Student: The target is a phage gp6-like head-tail connector protein from Lactobacillaceae: MAESLITDEMVAEFKAHMHITHSREDPYLRGLLETSAAAVMAITNDKALTDKRVVELVYQRARYAYNDQLEWFDANFQSMLMNLAIENYEGVPDQDNE

The starting binder is a nanobody, numbered sequentially along its chain: QVKLEESGGGSVQTGGSLRLTCAASGRTSAIVLLGWFRQAPGKEREFVSGILFTLNMKGYADSVKGRFTISRDNAKNTVDLQMNSLKPEDTAIYYCAARVIVGGGLGLGTTDYWGQGTQVTVSS

Predicted complex (target, then binder):
């Protein structure tokens, strides 16, 4: 299994946002968070889940996936995803590799 | 590794049009975002337009909305920037930039690549 950045605290926090009080689905919820983190981090170039804005998008994506509405996440958060992707472009043109 | 080559720059008068092309080569199947930034003399680099490939979503800076159109040729891994109604303020070096996934299934990550830039000059 790939090394996960999703902590038990994040799963608990996500469950609180979802108003889920049981633990029967915890492995499934962790999977949704892991998949959502991978997708959001690739777009935003966040390497460590340290930007709270990125973490919120991860939770939102996972919530939409949980409700079988993932196509709506893209539509509802397109502008925020693009803005974060633009903000996190690395460096100047690669002229220093000469 | 991905290589980006810009073309189509040049000089035009105010109100003119230019079409820039950015061609990506190398490991292009992992491109997430491909687009354009520009840097005018004495100013910081700024975003112009880009396409998020995973969402097929286009973005534009407010200063170019309605005048610039970005388009993608999926078969060639190129993006074109059609620049209409050009103004002297659009004068800059235009850089193509790509965000590429570099991690495998065990690691996730991206790296950004840049082209060398193409000059666009708009005279009054």
């Amino acid at each position: 299994m790939a090394e996960s950045l999703i902590t038990d605290e994040m799963v608990a926090e996500f469950k609180a946002h979802m108003h889920i009080t049981h633990s029967r689905e915890d492995p499934y919820l962790r999977g949704l968070l892991e998949t959502s983190a991978a997708a959001v981090m690739a777009i935003t170039n966040d390497k460590a889940l340290t930007d709270k804005r990125v973490v919120e998008l991860v939770y939102q994506r996972a919530r939409y996936a949980y409700n079988d509405q993932l196509e709506w996440f893209d539509a509802n958060f397109q502008s925020m995803l693009m803005n974060l992707a633009i903000e996190n472009y690395e460096g100047v043109p690669d002229q220093d590799n000469e | 590794q991905v290589k980006l080559e810009e073309s189509g720059g040049g000089s035009v008068q105010t109100g003119g049009s230019l079409r820039l092309t950015c061609a990506a080569s190398g490991r292009t199947s992992a491109i997430v975002l491909l687009g354009w930034f520009r840097q005018a003399p004495g100013k910081e680099r700024e975003f112009v337009s880009g396409i998020l490939f995973t969402l097929n979503m286009k973005g534009y800076a407010d200063s170019v909305k309605g005048r610039f159109t970005i388009s993608r040729d999926n078969a060639k891994n190129t993006v074109d920037l059609q620049m209409n109604s050009l103004k002297p303020e659009d004068t800059a070096i235009y850089y193509c930039a790509a965000r590429v996934i570099v991690g495998g299934g065990l690691g996730l990550g991206t790296t950004d690549y840049w082209g060398q830039g193409t000059q666009v000059t708009v005279s009054s």

How does it sit?

Tutor: Structures and outcomes here are all computed, not measured. The binder's CDR1 and CDR2 cover a helical surface around the target's I43 and M82. In CDR3, R99 hydrogen-bonds to the backbone of target I43, A85 and N88, while D112 and framework W114 hold the target's Y89–P93 loop.

Student: What does L55I+M57F do in CDR2?

Tutor: Predicted binding is much stronger, and this variant becomes the running best. Binder residue 55 keeps target D74 and trades I43 for Q78, while F57 adds S79 to methionine's contacts with Q78 and M82. A flat ring may cover this helix better, but neither replacement is tested alone.

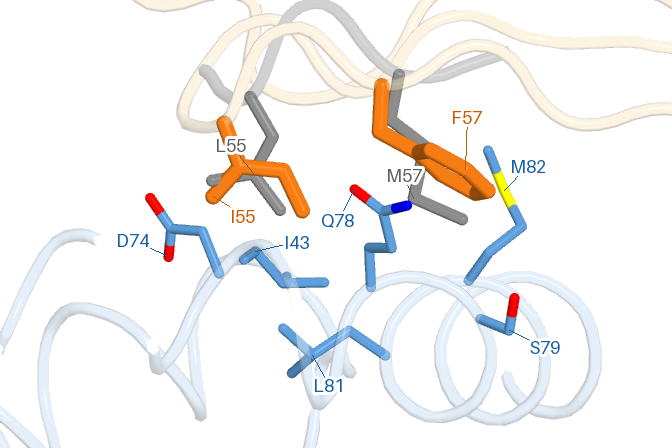
L55I+M57F near target D74, Q78, S79 and M82, with old side chains gray, new ones orange and target residues blue. Here and below, any dashes link polar atoms that lie close in one sampled model; the discussion ignores those that don't recur across predictions.

Student: And F57L+T111F?

Tutor: That makes predicted binding much weaker. Leucine gives up target S79, and F111 finds no stable partner where threonine grazed target E90. Neighboring binder contacts disappear too. Losing the ring at 57 may matter, though either replacement could be responsible.

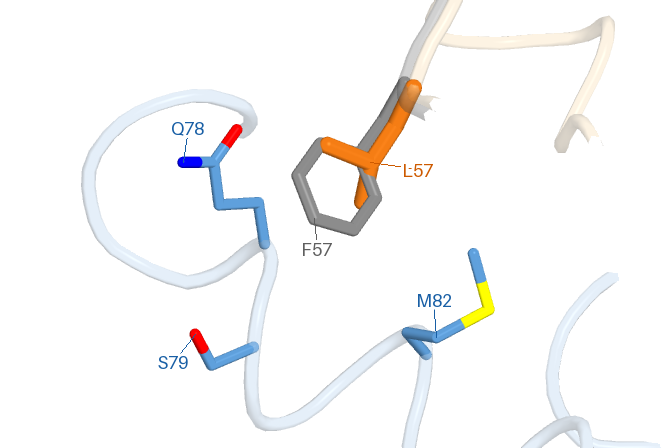
F57L beside target Q78, S79 and M82.

Student: What about I55N?

Tutor: Predicted binding is weaker. Isoleucine rests against target D74 and Q78, whereas asparagine only brushes them. Although those residues are polar, this spot seems to favor nonpolar packing against their carbon atoms.

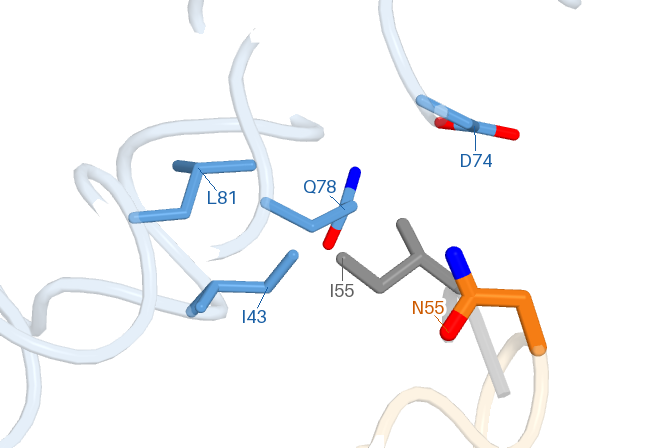
I55N near target I43, D74, Q78 and L81.

Student: R99K keeps the charge. How does it fare?

Tutor: It is predicted to bind much more weakly. Lysine lies against target A85 and Y89 but loses arginine's backbone hydrogen bonds. Arginine's broad guanidinium group can donate in several directions, bridging carbonyls that a compact amine probably cannot span.

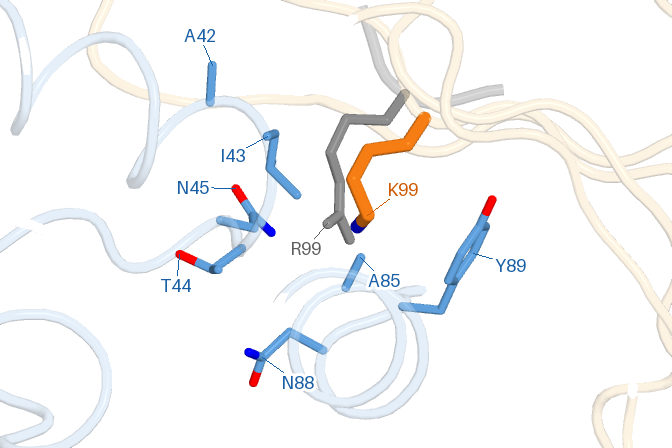
R99K among target I43, N45, A85, N88 and Y89.

Student: And L33F+R99K?

Tutor: Predicted binding is far weaker than for the running best. In CDR1, F33 adds target I86 to leucine's contacts with M82 and Y89, but K99 retains only the hydrogen bond to A85. Since R99K does similar harm alone, this says little about F33.

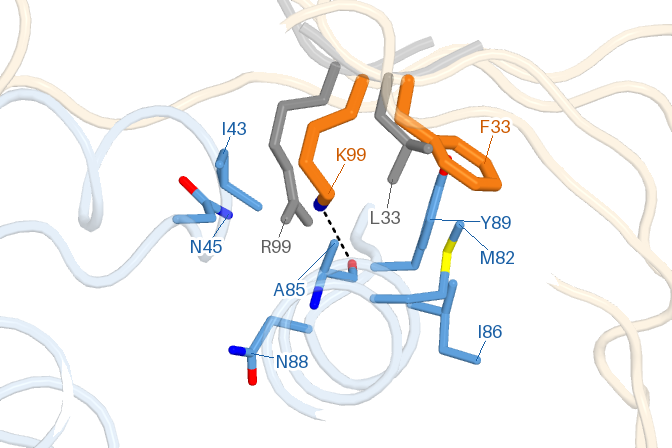
L33F+R99K with target I43, M82, A85, I86, N88 and Y89.

Student: What happens with L52I in CDR2?

Tutor: Predicted binding is stronger, giving a new running best. Both side chains touch target I43, L81 and M82, and the binder's F47 now reaches M82 too. Isoleucine's earlier branch may fit this hydrophobic patch more snugly.

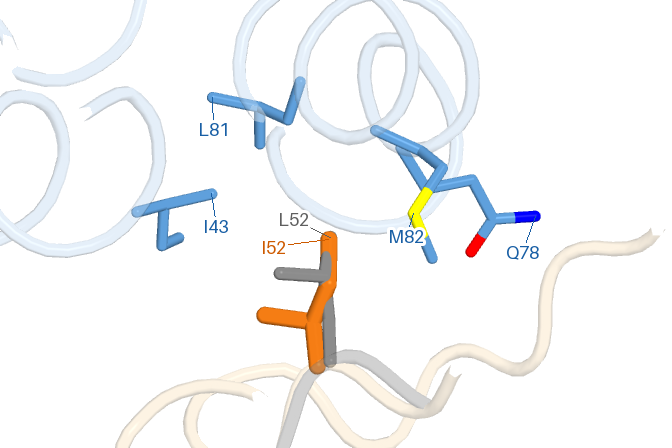
L52I against target I43, L81 and M82.

Student: And L106V in CDR3?

Tutor: Predicted binding is essentially unchanged, so L106 stays. Leucine only skims target A2 and valine has no lasting contact, so there seems little to lose.

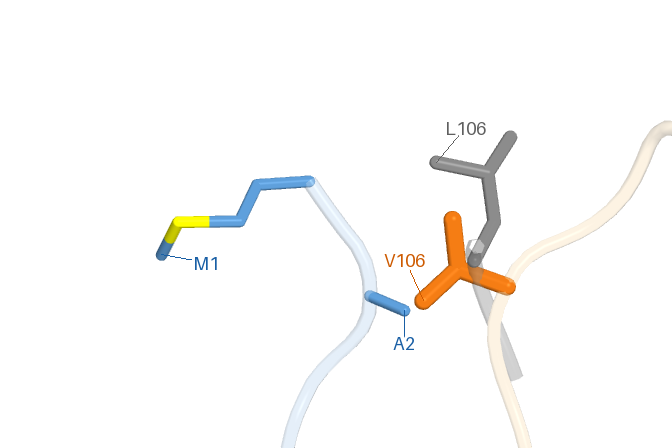
L106V near target M1 and A2.

Student: D112 sits near the target's like-charged E90. What does D112K+Y113L do?

Tutor: Predicted binding becomes much weaker. The pose shifts, and both residue 112 and the binder's W114 lose their hydrogen bonds to target E90. K112 bonds instead to the backbone of target Y89 and V92, and L113, unlike tyrosine, makes a backbone bond to Y89. The original network may outweigh any repulsion, but the replacements cannot be separated here.

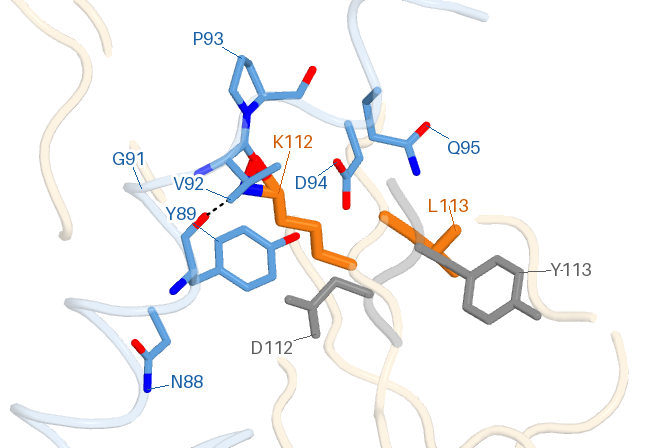
D112K+Y113L beside target Y89, G91, V92 and P93.

Student: What about I101V?

Tutor: There is no appreciable change in predicted binding, and I101 is kept. Either CDR3 side chain just grazes target A42, so the extra carbon apparently contributes little.

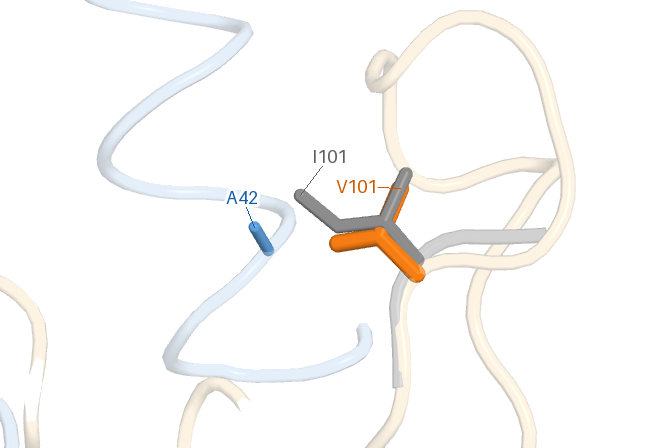
I101V next to target A42.

Student: And I55T?

Tutor: It gives weaker predicted binding. Threonine keeps target D74 and Q78 and even hydrogen-bonds to Q78, but the binder's V32 loses target I43 and its I52 loses L81. The new bond apparently fails to repay the lost hydrophobic packing.

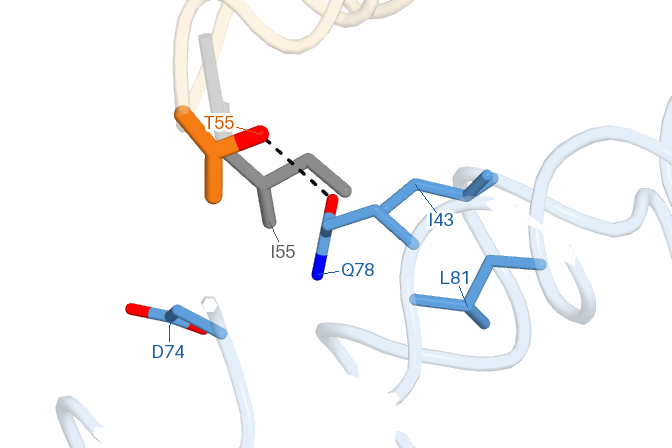
I55T with target I43, D74, Q78 and L81.

Student: How does D112F fare?

Tutor: Predicted binding is far weaker. Phenylalanine touches target Y89 but loses aspartate's hydrogen bonds with E90. The pose moves, and despite new contacts elsewhere, the binder's R99 releases target N88. This suggests D112 helps position the target's loop.

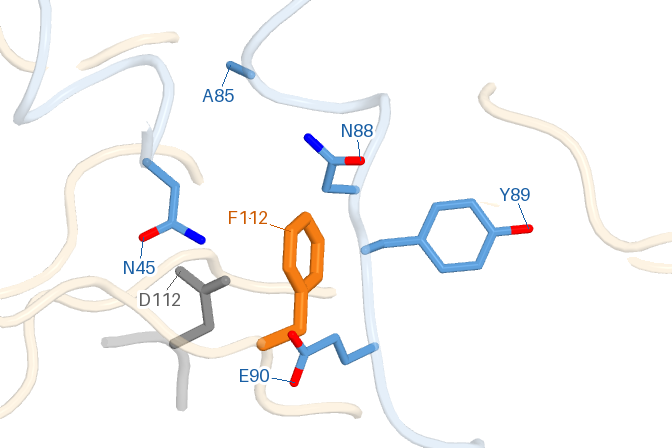
D112F near target N88, Y89 and E90.

Student: And L106H?

Tutor: Predicted binding stays about level, so leucine remains. Histidine loses the faint contact with target A2 and finds no other, consistent with a peripheral position.

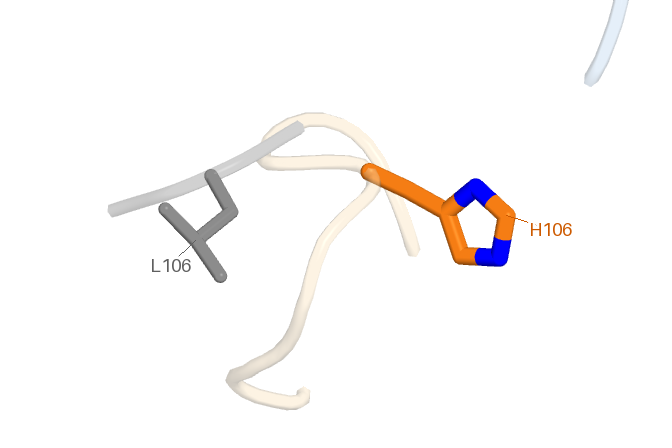
L106H, with the old binder laid onto the new pose and no target residue close enough to draw.

Student: What does R99K do now that the binder has I52?

Tutor: Again, predicted binding is much weaker. K99's backbone bonds to target Y89, but arginine's links to I43, A85 and N88 are gone. Charge alone seems insufficient.

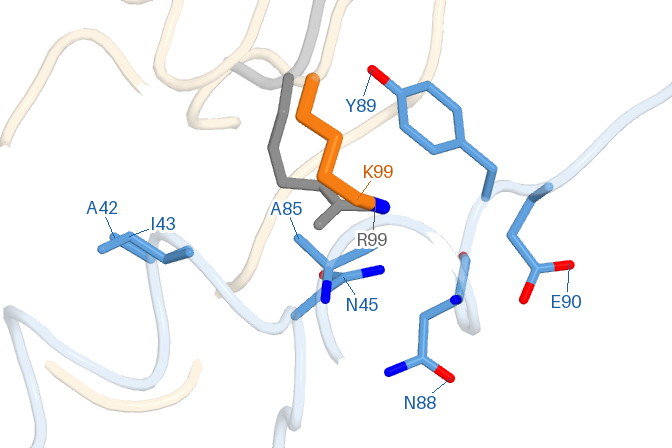
R99K amid target I43, N45, A85, N88 and Y89.

Student: What about G50A in CDR2?

Tutor: It makes little difference to predicted binding, and G50 stays. The methyl group firms up glycine's marginal contact with target M82, so there appears to be room, but no evident reward.

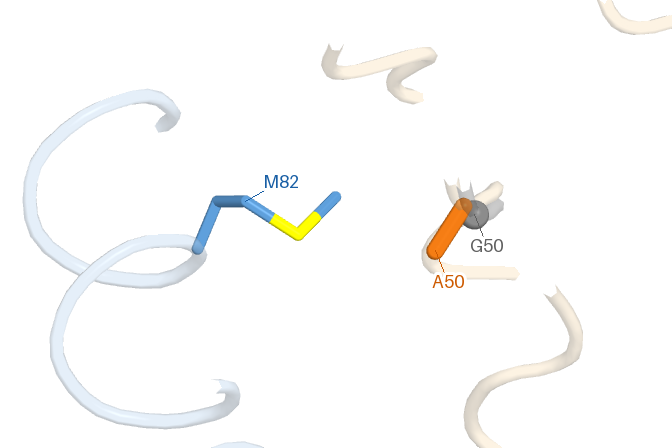
G50A beside target M82.

Student: And G50P?

Tutor: With proline, predicted binding is much weaker. It also meets target M82, but the binder's I52 loses target L81 and its F57 loses S79. Proline restricts the backbone and lacks an amide hydrogen, so it may distort the strand supporting CDR2.

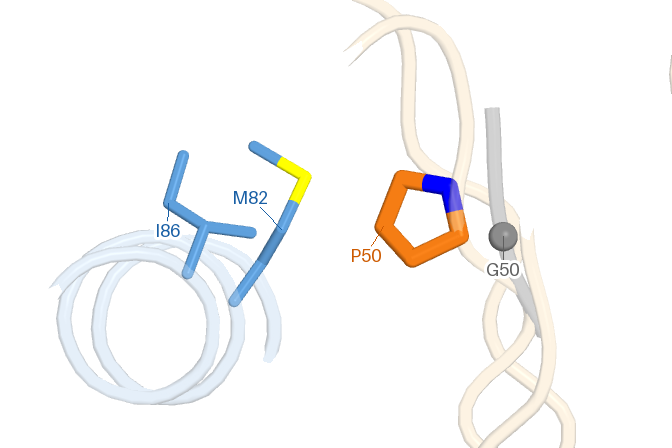
G50P near target M82 and I86.

Student: How about I55F?

Tutor: Much weaker binding is predicted. The ring adds target I43 and L81 to D74 and Q78, while the binder's V32 loses I43. It may crowd that patch, so more contacts need not mean a better fit.

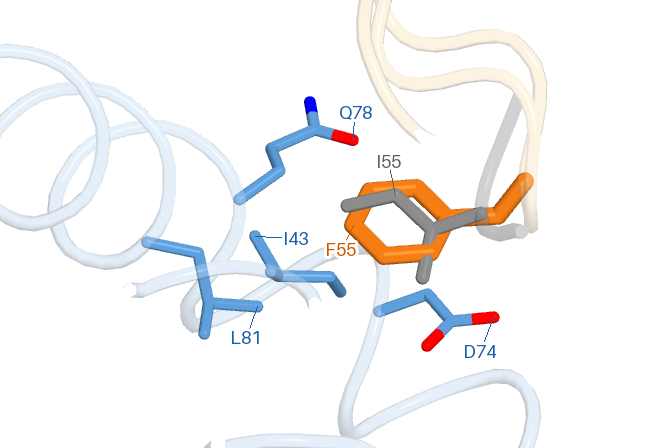
I55F among target I43, D74, Q78 and L81.

Student: And I55V?

Tutor: Predicted binding is weaker. Valine keeps target D74 but no longer reaches Q78. Together with the other replacements here, this suggests a need for a nonpolar side chain of about isoleucine's size.

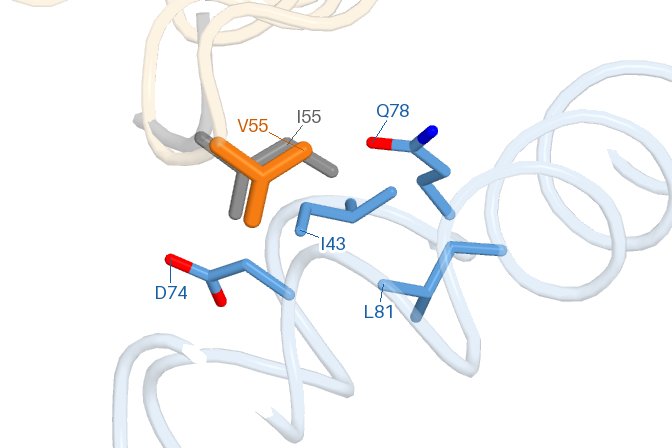
I55V facing target I43, D74, Q78 and L81.

Student: What does L33F do alone?

Tutor: Predicted binding is stronger, and this becomes the running best. Like leucine, phenylalanine touches target M82 and Y89. In the binder's framework, F37 regains target I86 and R45 hydrogen-bonds to the backbone of target Y89 and G91. The larger ring may seat the target better, a benefit that R99K probably masked earlier.

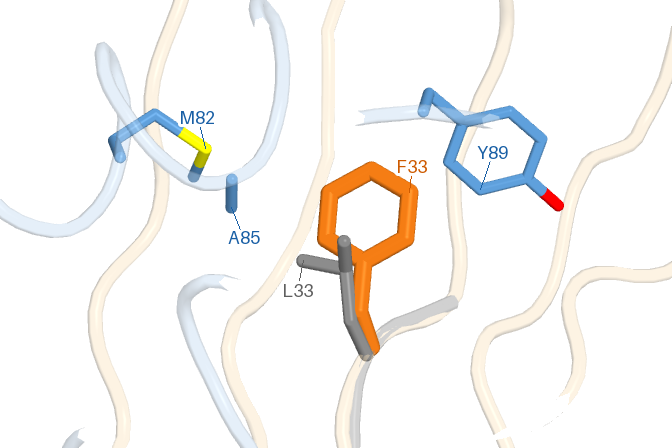
L33F with target M82, A85 and Y89.

Student: Which design is best overall?

Tutor: The one carrying L33F+L52I+L55I+M57F, with a confidently modelled interface and much stronger predicted binding than the start: QVKLEESGGGSVQTGGSLRLTCAASGRTSAIVFLGWFRQAPGKEREFVSGIIFTINFKGYADSVKGRFTISRDNAKNTVDLQMNSLKPEDTAIYYCAARVIVGGGLGLGTTDYWGQGTQVTVSS

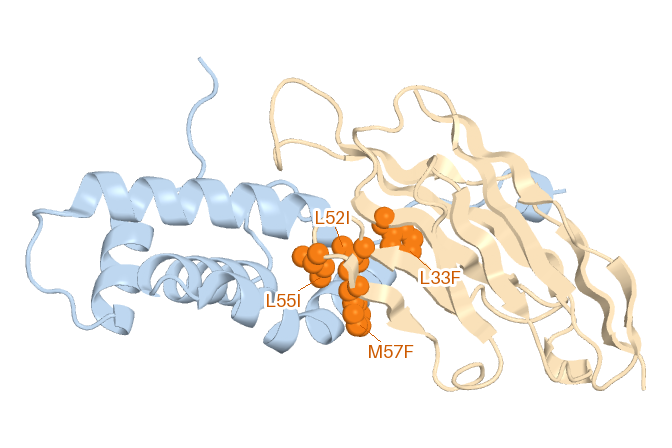
The whole final complex, with the target pale blue, the binder pale orange and side chains that differ from the start as orange spheres.

Student: So what does this target want from a binder?

Tutor: The predictions favor closely fitted hydrophobic side chains over the target's helices: binder F33 against M82 and Y89, I52 against I43, L81 and M82, I55 against D74 and Q78, and probably F57 along Q78, S79 and M82. They also favor binder R99 and D112 for hydrogen bonds to the target's backbone, with W114 lying along the loop that follows Y89.

The replacements tried at binder positions 101 and 106 matter little, as does alanine at 50. The predictions argue against lysine at 99, phenylalanine and possibly lysine at 112, proline at 50, and polar, smaller or aromatic side chains at 55.